Researcher: The target is a bacterial replication initiation protein: SSTYSIRMYELLQQFRSTGDRTIAIDDFRTMLAVEDKYQQFKDLNKMIIKPAIAELNEKSDLVVTVETIKKGRTVVALHFRFKEDKQIKMTI

The starting antibody Fv, numbered sequentially along each chain, is: VH: QVQLVQSGAEVKKPGASVKVSCKAFGYTFTTYDIHWVRQAPGQGLEWVGWIWPKNGDINYAQKFQGRVTMTRDTSISTAYMELSRLRSDDTAVYYCARRDDDLRSLDIWGQGTMVTVSS VL: DIQMTQSPSSVSASVGDRVTIACRASESIRKYLNWYQQRPGKAPQLLIYAASSLQSGVPSRFSGSGSGTDFTLTINSLQPEDFATYYCQQDKGLTDTFGGGTKLEIK

Here is the predicted structure of the unmutated complex.
């Protein structure tokens, strides 16, 4: 949804000069205020992460991808890569 | 029964390498991380690193970067830890342990392998 | 790396006593804190996972509490077999760290 997209946008903009950021999954949950939602990663990904990234790619000046970082089968962090597209007017 | 069985004690001179094995029994080897943890005499536990046997992914503690290599052979359900350029303060018991993803903890430990480094 | 500070480093207590051991993380690790018991000459054994959940076969006199940065292990009605060293360990990220250990001596 748009609330999560805005929070993700703000998070990534803190590191716009580097174009990437790795964030521990639990820090990510805190930053998006979803500590008590979707305790399994597959649900968090489906309901929050994927929709937020899709909205950012459609409606913002960022082009964003994400990879998971795992310990065994546990997702422990997310690695975002992003670039600003200065020709695109932000709409979120 | 689920267990991890390690290779026997080793005595090495400074500058040598040691390779410790850890064989898994009673569970599907490729579905659990193997962690290596060492304990110098009279000291606490020190994490060395982990390997994900399914694909060989590794993560090493910074202190051991460049000196440790973790590998596995899935055909015999065995993990290995090799430590090179040994020095006297590498003398320790080296444990392997499996990590259960659901518990997020080291639920099964090997018996330990004593590695002594002395001139 | 997340640093784990464990206190006290040792404690002496009598059978039947209540003992509390503390563990503090340098940053929030939520509930991803494990406790291990290591008897002399033996490998460590998992005692508590997820800060407060007892591993199968662990007596109910053991309990864990805490979240975030401050955690405790409590042993109610200490028994002679509880003579051991206890370690906390975090599982938040790619690396693991253990506390320095607490040696429990029974008089």
């Amino acid at each position: 949804s748009s609330t999560y997209s805005i929070r993700m946008y703000e998070l990534l903009q803190q590191f716009r000069s580097t174009g990437d950021r790795t964030i521990a999954i639990d820090d990510f949950r805190t930053m998006l205020a979803v500590e008590d939602k979707y305790q399994q990663f597959k649900d968090l990904n489906k309901m929050i992460i994927k929709p937020a990234i899709a909205e950012l790619n459609e409606k913002s000046d960022l082009v964003v991808t994400v990879e998971t970082i795992k310990k065994g089968r546990t997702v422990v962090a997310l690695h975002f890569r992003f670039k600003e597209d200065k020709q695109i007017k932000m709409t979120i | 029964q689920v267990q991890l069985v390690q290779s026997g004690a080793e005595v090495k001179k400074p500058g040598a390498s040691v390779k410790v094995s850890c064989k898994a029994f009673g569970y599907t080897f490729t579905t659990y991380d193997i962690h290596w943890v060492r304990q110098a005499p009279g000291q606490g536990l020190e994490w060395v690193g982990w390997i994900w046997p399914k694909n060989g992914d590794i993560n090493y503690a910074q202190k051991f970067q460049g000196r440790v290599t973790m590998t596995r052979d899935t055909s015999i359900s065995t993990a290995y830890m090799e430590l090179s350029r040994l020095r006297s303060d590498d003398t320790a018991v080296y444990y392997c342990a499996r990590r259960d993803d659901d518990l997020r903890s080291l639920d099964i430990w090997g018996q330990g392998t004593m590695v002594t480094v002395s001139s | 790396d997340i640093q784990m500070t464990q206190s006290p480093s040792s404690v002496s207590a009598s059978v039947g006593d209540r003992v509390t051991i503390a563990c503090r993380a340098s940053e929030s690790i939520r509930k991803y804190l494990n406790w291990y018991q290591q008897r002399p000459g033996k490998a460590p054994q998992l005692l508590i996972y997820a800060a407060s959940s007892l591993q199968s076969g662990v007596p109910s006199r053991f309990s864990g509490s805490g979240s975030g940065t401050d955690f405790t292990l409590t042993i109610n009605s200490l028994q002679p077999e509880d003579f051991a060293t206890y370690y906390c360990q975090q599982d938040k990220g790619l690396t693991d760290t253990f506390g320095g250990g607490t040696k429990l001596e029974i008089k």

Modeller: All structures and outcomes here are computed predictions, with no experimental check.

Researcher: The first step is heavy p.Arg99Trp / light p.Tyr32Asn. What does it do?

Modeller: Heavy Arg99 hydrogen-bonds to target Thr74 and the Lys71 backbone, while light Tyr32 rests against and hydrogen-bonds to target Asp26. The modelled interface deteriorates sharply, leaving no reliable pose. Losing those bonds may be why, but the effects of the changes cannot be separated.

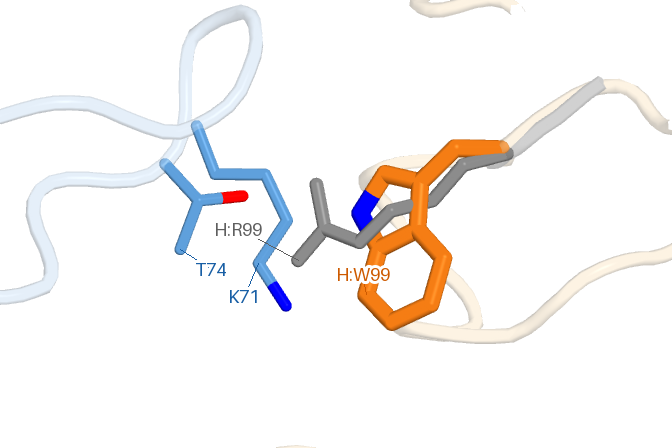
Heavy p.Arg99Trp is laid onto the starting pose, with the old side chain gray, the new one orange, and target Lys71 and Thr74 blue. Only one of the repeated predictions is pictured each time, with dashes for its possible hydrogen bonds; only those that persist from model to model count as bonds in the text.

Researcher: What about heavy p.Thr31Glu?

Modeller: Thr31, in CDR-H1, only grazes target Arg73. The modelled interface improves, making this variant the incumbent, the design that further changes build on. Glu31 forms a salt bridge with Arg73 and hydrogen-bonds to it through its own backbone. The longer, acidic side chain probably reaches a positive charge that threonine cannot use.

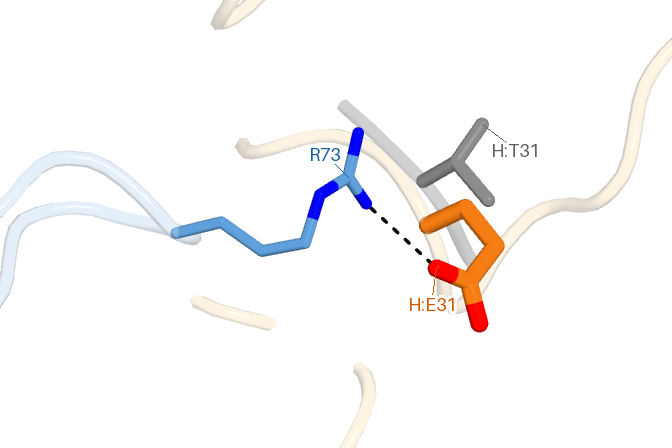
Heavy p.Thr31Glu is shown beside target Arg73.

Researcher: And light p.Lys92Tyr?

Modeller: In this incumbent, Lys92 of CDR-L3 just brushes target Asp27. The modelled interface is essentially unchanged, so lysine stays. Tyr92 lies against target Ala24 and hydrogen-bonds to Asp27, but heavy Glu31 and Asp101 lose hydrogen bonds with target Arg73. Gains and losses may cancel.

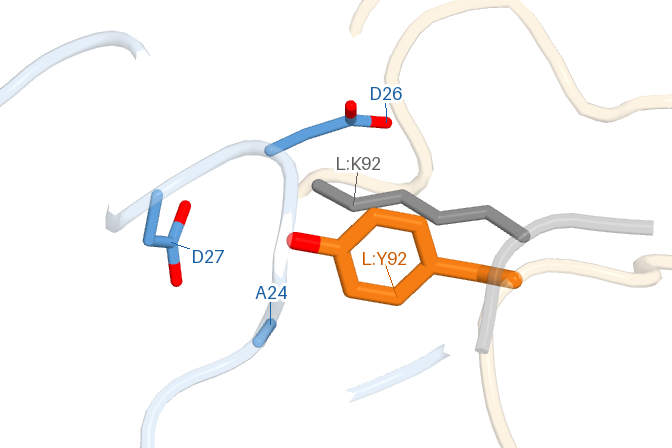
Light p.Lys92Tyr appears with target Ala24, Asp26 and Asp27.

Researcher: What happens with light p.Gly93Ala / p.Asp96Lys?

Modeller: Both CDR-L3 residues hold target Lys71, Gly93 through its backbone and Asp96 through a salt bridge. The modelled interface deteriorates severely, and the antibody's placement becomes uncertain. A lysine here could repel Lys71, and alanine could crowd the loop, though neither is tested alone.

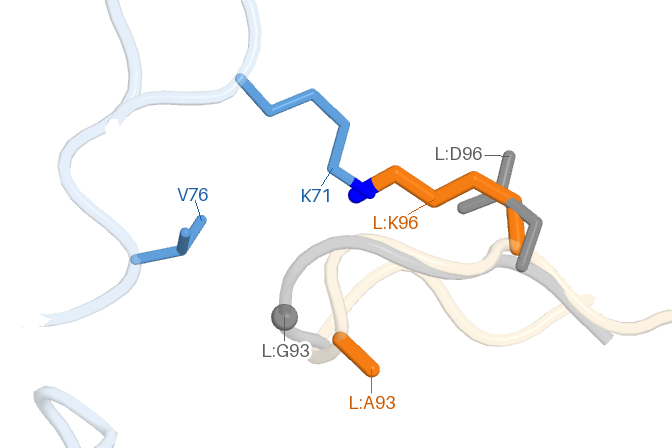
Light p.Gly93Ala / p.Asp96Lys is laid onto the incumbent's pose near target Lys71 and Val76.

Researcher: How does heavy p.Trp50Tyr / light p.Leu94Phe fare?

Modeller: Heavy Trp50 lies along target Lys71, and light Leu94 nestles against the target's strand residues Ile69 and Val76. There is a large deterioration in the modelled interface. With no dependable pose, I can only infer that shape matters at one or both sites, since the replacements remain aromatic or hydrophobic.

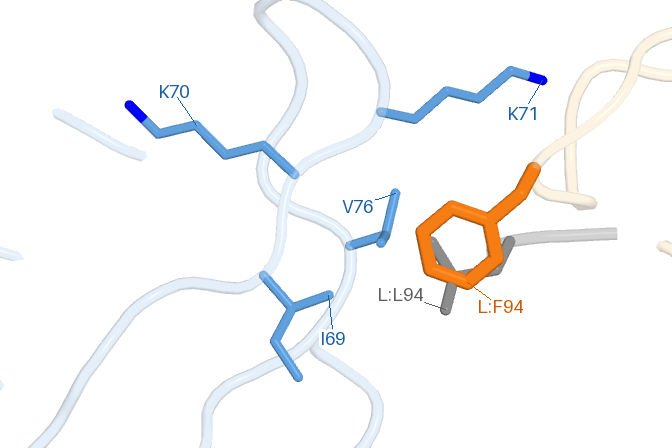
Light p.Leu94Phe is shown with target Ile69, Lys70, Lys71 and Val76.

Researcher: And heavy p.Arg104His?

Modeller: Arg104, in CDR-H3, has only glancing contact with target Thr74 and Val76. The modelled interface deteriorates greatly, and no trustworthy pose emerges. Such faint contacts do not explain the result.

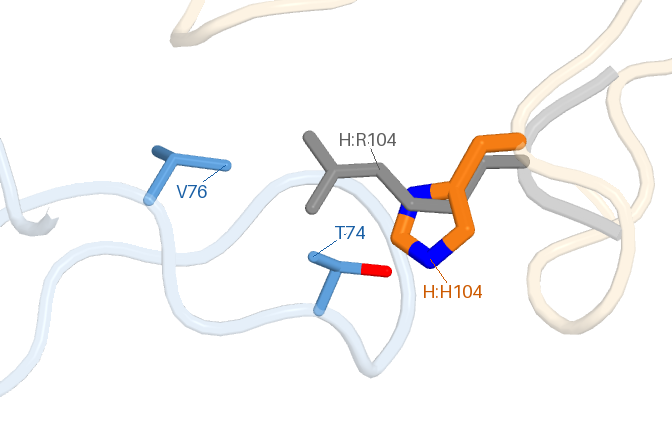
Heavy p.Arg104His appears near target Thr74 and Val76.

Researcher: What comes of heavy p.Trp52Tyr / light p.Arg30Tyr?

Modeller: Heavy Trp52, in CDR-H2, covers target Gly72 and Arg73. Light Arg30, in CDR-L1, forms a salt bridge with target Asp26 but sits near the target's positive Arg29. The modelled interface improves greatly, and both changes enter the incumbent.

Heavy Tyr52 still rests on Gly72, although heavy Glu31 loses its backbone bond to Arg73. Light Tyr30 lies against Asp26 and hydrogen-bonds to its backbone, as well as to target Asp27 and Thr30. A neutral ring with a hydroxyl plausibly suits this helix and removes the repulsion, but the credit belongs to the pair.

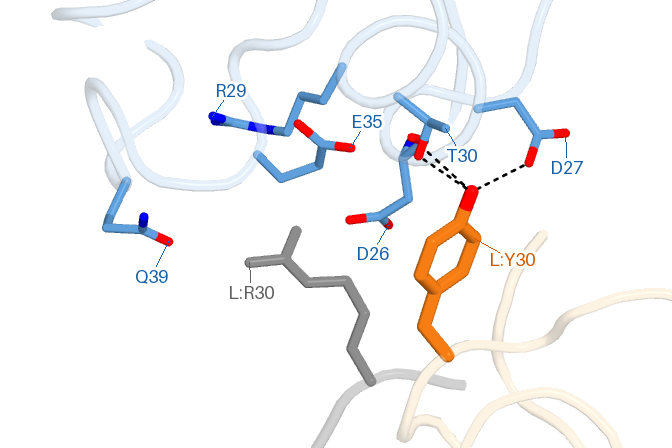
Light p.Arg30Tyr is shown among target residues including Asp26, Asp27, Arg29 and Thr30.

Researcher: What about heavy p.Ile58Thr / light p.Lys92Tyr?

Modeller: Heavy Ile58 has no consistent target contact, while light Lys92 now forms a salt bridge with target Asp27. The modelled interface deteriorates. Thr58 makes no steady contact either, and Tyr92 only skims the target around Ala24 and Asp27. The lost bridge may matter, which would fit tyrosine being harmless when lysine hardly reaches Asp27, but the heavy change could also contribute.

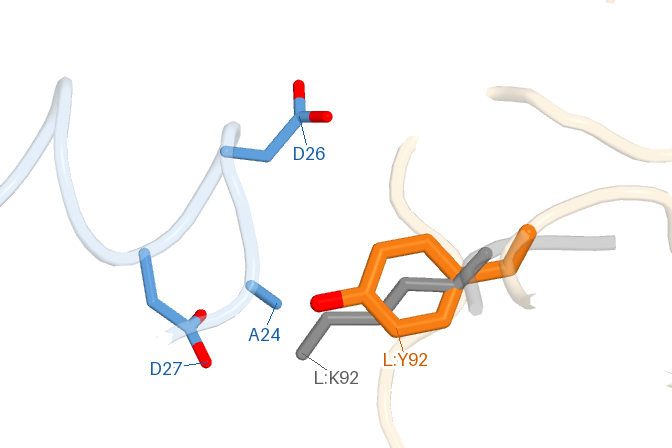
Light p.Lys92Tyr is drawn beside target Ala24, Asp26 and Asp27.

Researcher: And light p.Asp91Gln?

Modeller: Asp91, in CDR-L3, makes a salt bridge with target Lys71. With glutamine, the modelled interface deteriorates sharply. Gln91 still hydrogen-bonds to Lys71, but heavy Arg99 loses its bonds to target Thr74 and the Lys71 backbone. A neutral amide apparently cannot stand in for the negative charge.

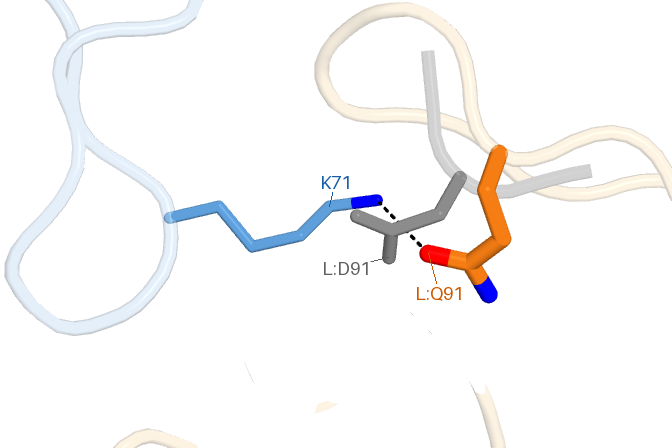
Light p.Asp91Gln is shown with target Lys71.

Researcher: What does heavy p.Asp33Asn / light p.Thr95Ser do?

Modeller: Heavy Asp33, in CDR-H1, leans on target Lys71 and hydrogen-bonds to the Gly72 backbone. Light Thr95 scarcely meets Lys71. This step improves the modelled interface, and both changes are kept. Asn33 retains the Gly72 bond, which needs no charge, and Ser95 stays marginal. An amide can donate as well as accept hydrogen bonds, which may help, but the contacts do not clearly explain the gain or single out either change.

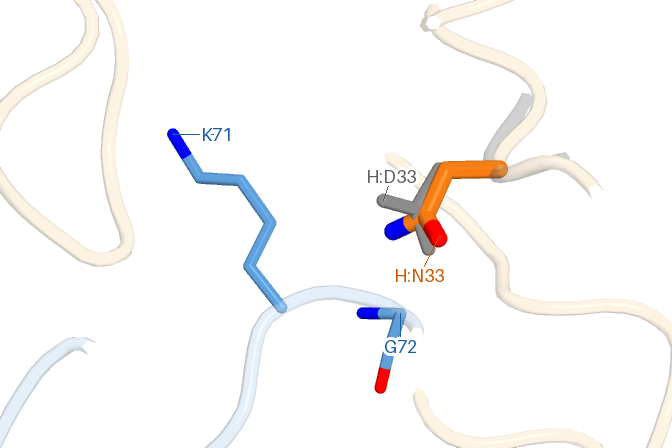
Heavy p.Asp33Asn appears with target Lys71 and Gly72.

Researcher: How about heavy p.Tyr52Thr / light p.Tyr30Trp?

Modeller: Heavy Tyr52 rests on target Gly72, and light Tyr30 hydrogen-bonds to target Asp26, Asp27 and Thr30. Here the modelled interface deteriorates. Thr52 hardly reaches Gly72, and heavy Asn33 and Asp101 lose their bonds to target Gly72 and Thr74, respectively. Trp30 lies against target Asp26 and Glu35 without tyrosine's hydrogen bonds. Either the missing ring or the missing hydroxyl could be responsible.

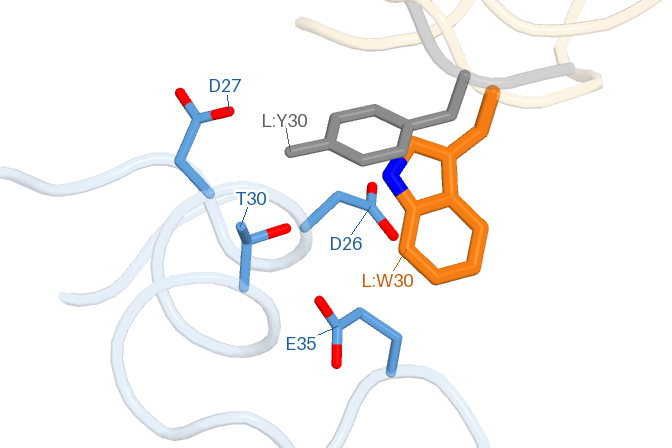
Light p.Tyr30Trp is shown with target Asp26, Asp27, Thr30 and Glu35.

Researcher: And light p.Tyr30Trp / p.Leu94Lys?

Modeller: Tyr30 has those same bonds to the target helix, and Leu94 contacts target Ile69 and Val76. The result is a deterioration of the modelled interface. Trp30 merely rests on target Asp26, and Lys94 keeps Ile69 but loses Val76. Lost hydrogen bonds and a charge on a hydrophobic patch are both plausible costs.

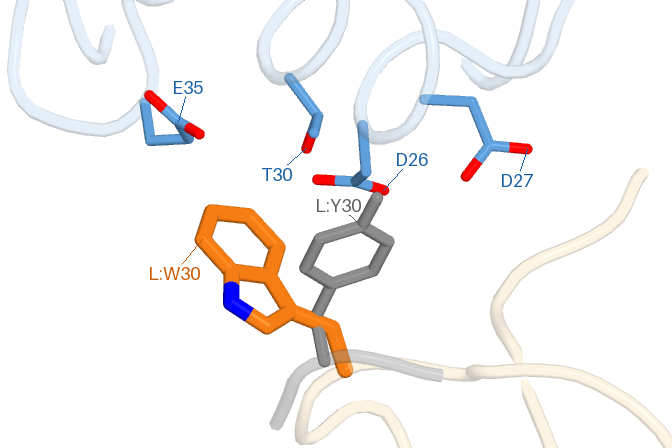
Light p.Tyr30Trp is drawn near target Asp26, Asp27, Thr30 and Glu35.

Researcher: What follows from heavy p.Glu31Tyr / light p.Tyr32Asn?

Modeller: Heavy Glu31 holds target Arg73 by a salt bridge and, in this incumbent, a backbone hydrogen bond. Light Tyr32 lies against and bonds to target Asp26. The modelled interface deteriorates with this pair. Tyr31 only brushes Arg73, and Asn32 keeps a hydrogen bond to Asp26 without the ring's packing. The lost charge pairing, the lost packing or both probably account for it.

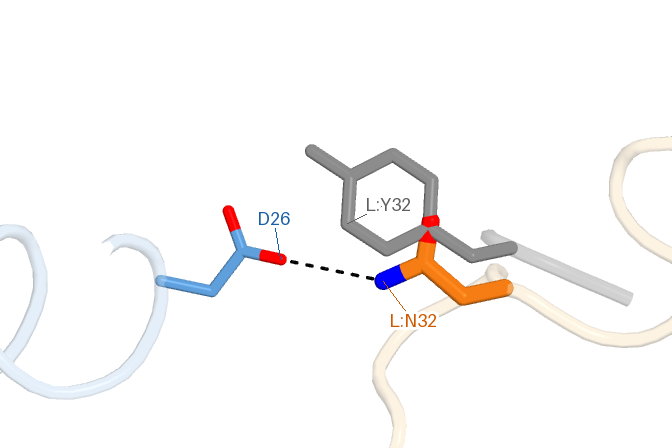
Light p.Tyr32Asn appears beside target Asp26.

Researcher: What about light p.Asp91Gly?

Modeller: Asp91 pairs with the charge of target Lys71. The modelled interface deteriorates severely, with no credible pose to inspect. Taken with the glutamine result, this suggests that the carboxylate itself is needed.

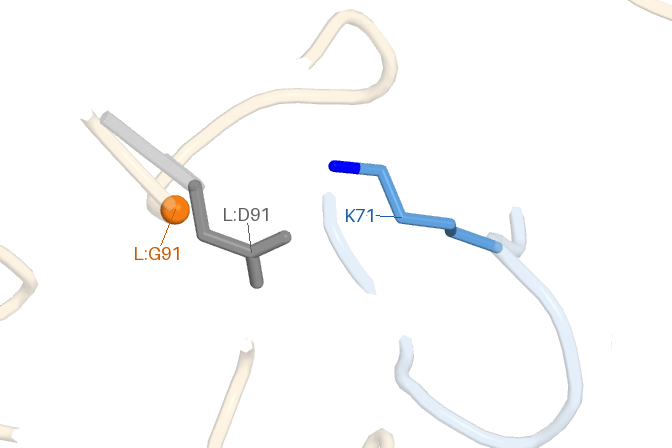
Light p.Asp91Gly is laid onto the incumbent's pose beside target Lys71.

Researcher: And light p.Tyr32Gly?

Modeller: Tyr32, in CDR-L1, supplies packing and a hydrogen bond at target Asp26. The modelled interface deteriorates greatly. Gly32 has no lasting target contact. Heavy Arg104 gains a salt bridge with Asp26, but heavy Arg99 loses its hydrogen bonds to the target, and light Tyr30 loses its bond to the Asp26 backbone. The tyrosine probably helps seat its neighbours too.

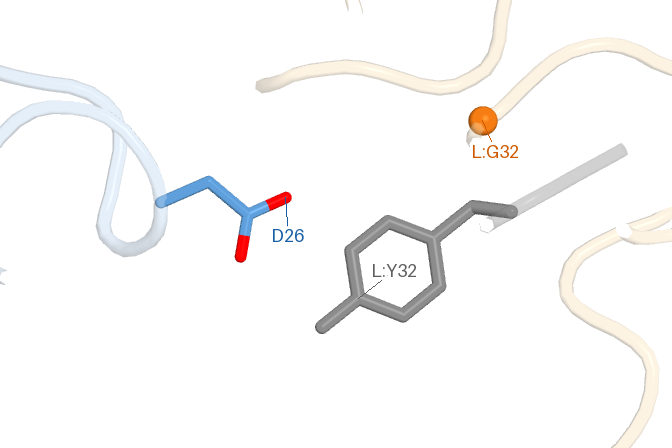
Light p.Tyr32Gly is shown with target Asp26.

Researcher: Which design ranks best overall?

Modeller: It is the incumbent carrying heavy p.Thr31Glu / p.Asp33Asn / p.Trp52Tyr and light p.Arg30Tyr / p.Thr95Ser, whose modelled interface is confident and greatly improved over the start: VH: QVQLVQSGAEVKKPGASVKVSCKAFGYTFTEYNIHWVRQAPGQGLEWVGWIYPKNGDINYAQKFQGRVTMTRDTSISTAYMELSRLRSDDTAVYYCARRDDDLRSLDIWGQGTMVTVSS VL: DIQMTQSPSSVSASVGDRVTIACRASESIYKYLNWYQQRPGKAPQLLIYAASSLQSGVPSRFSGSGSGTDFTLTINSLQPEDFATYYCQQDKGLSDTFGGGTKLEIK

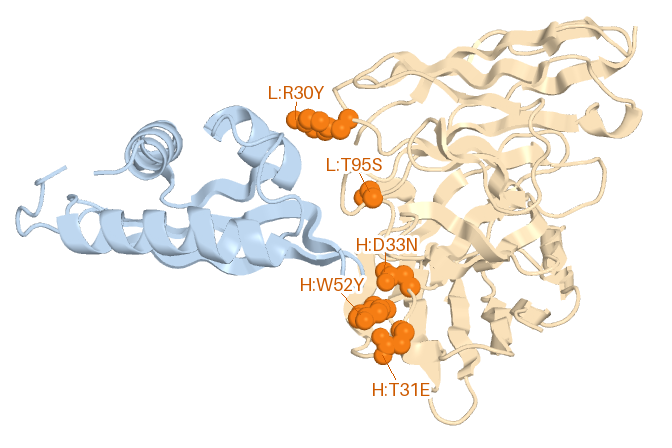
The whole final complex shows the target in pale blue and the binder in pale orange, with side chains that differ from the start as orange spheres.

Researcher: What does this target want from a binder?

Modeller: The predictions favor surrounding target Lys71 with the acidic light Asp91 and Asp96, the light Gly93 backbone and the heavy Trp50 ring, with the clearest evidence for Asp91. Along target Gly72 to Thr74, they favor the acids heavy Glu31 and Asp101 facing Arg73, hydrogen bonds from heavy Asn33 and Arg99, and a ring at heavy 52. On the target helix, they favor tyrosines at light 30 and 32, which combine packing with hydrogen bonding, while light Leu94 suits the hydrophobic Ile69 and Val76 of the target.

They argue against removing the light-chain acids around Lys71, shrinking light Tyr32, or putting histidine at heavy 104. Tryptophan at light 30 or heavy 99, and phenylalanine or lysine at light 94, also look unfavorable, though only from paired changes.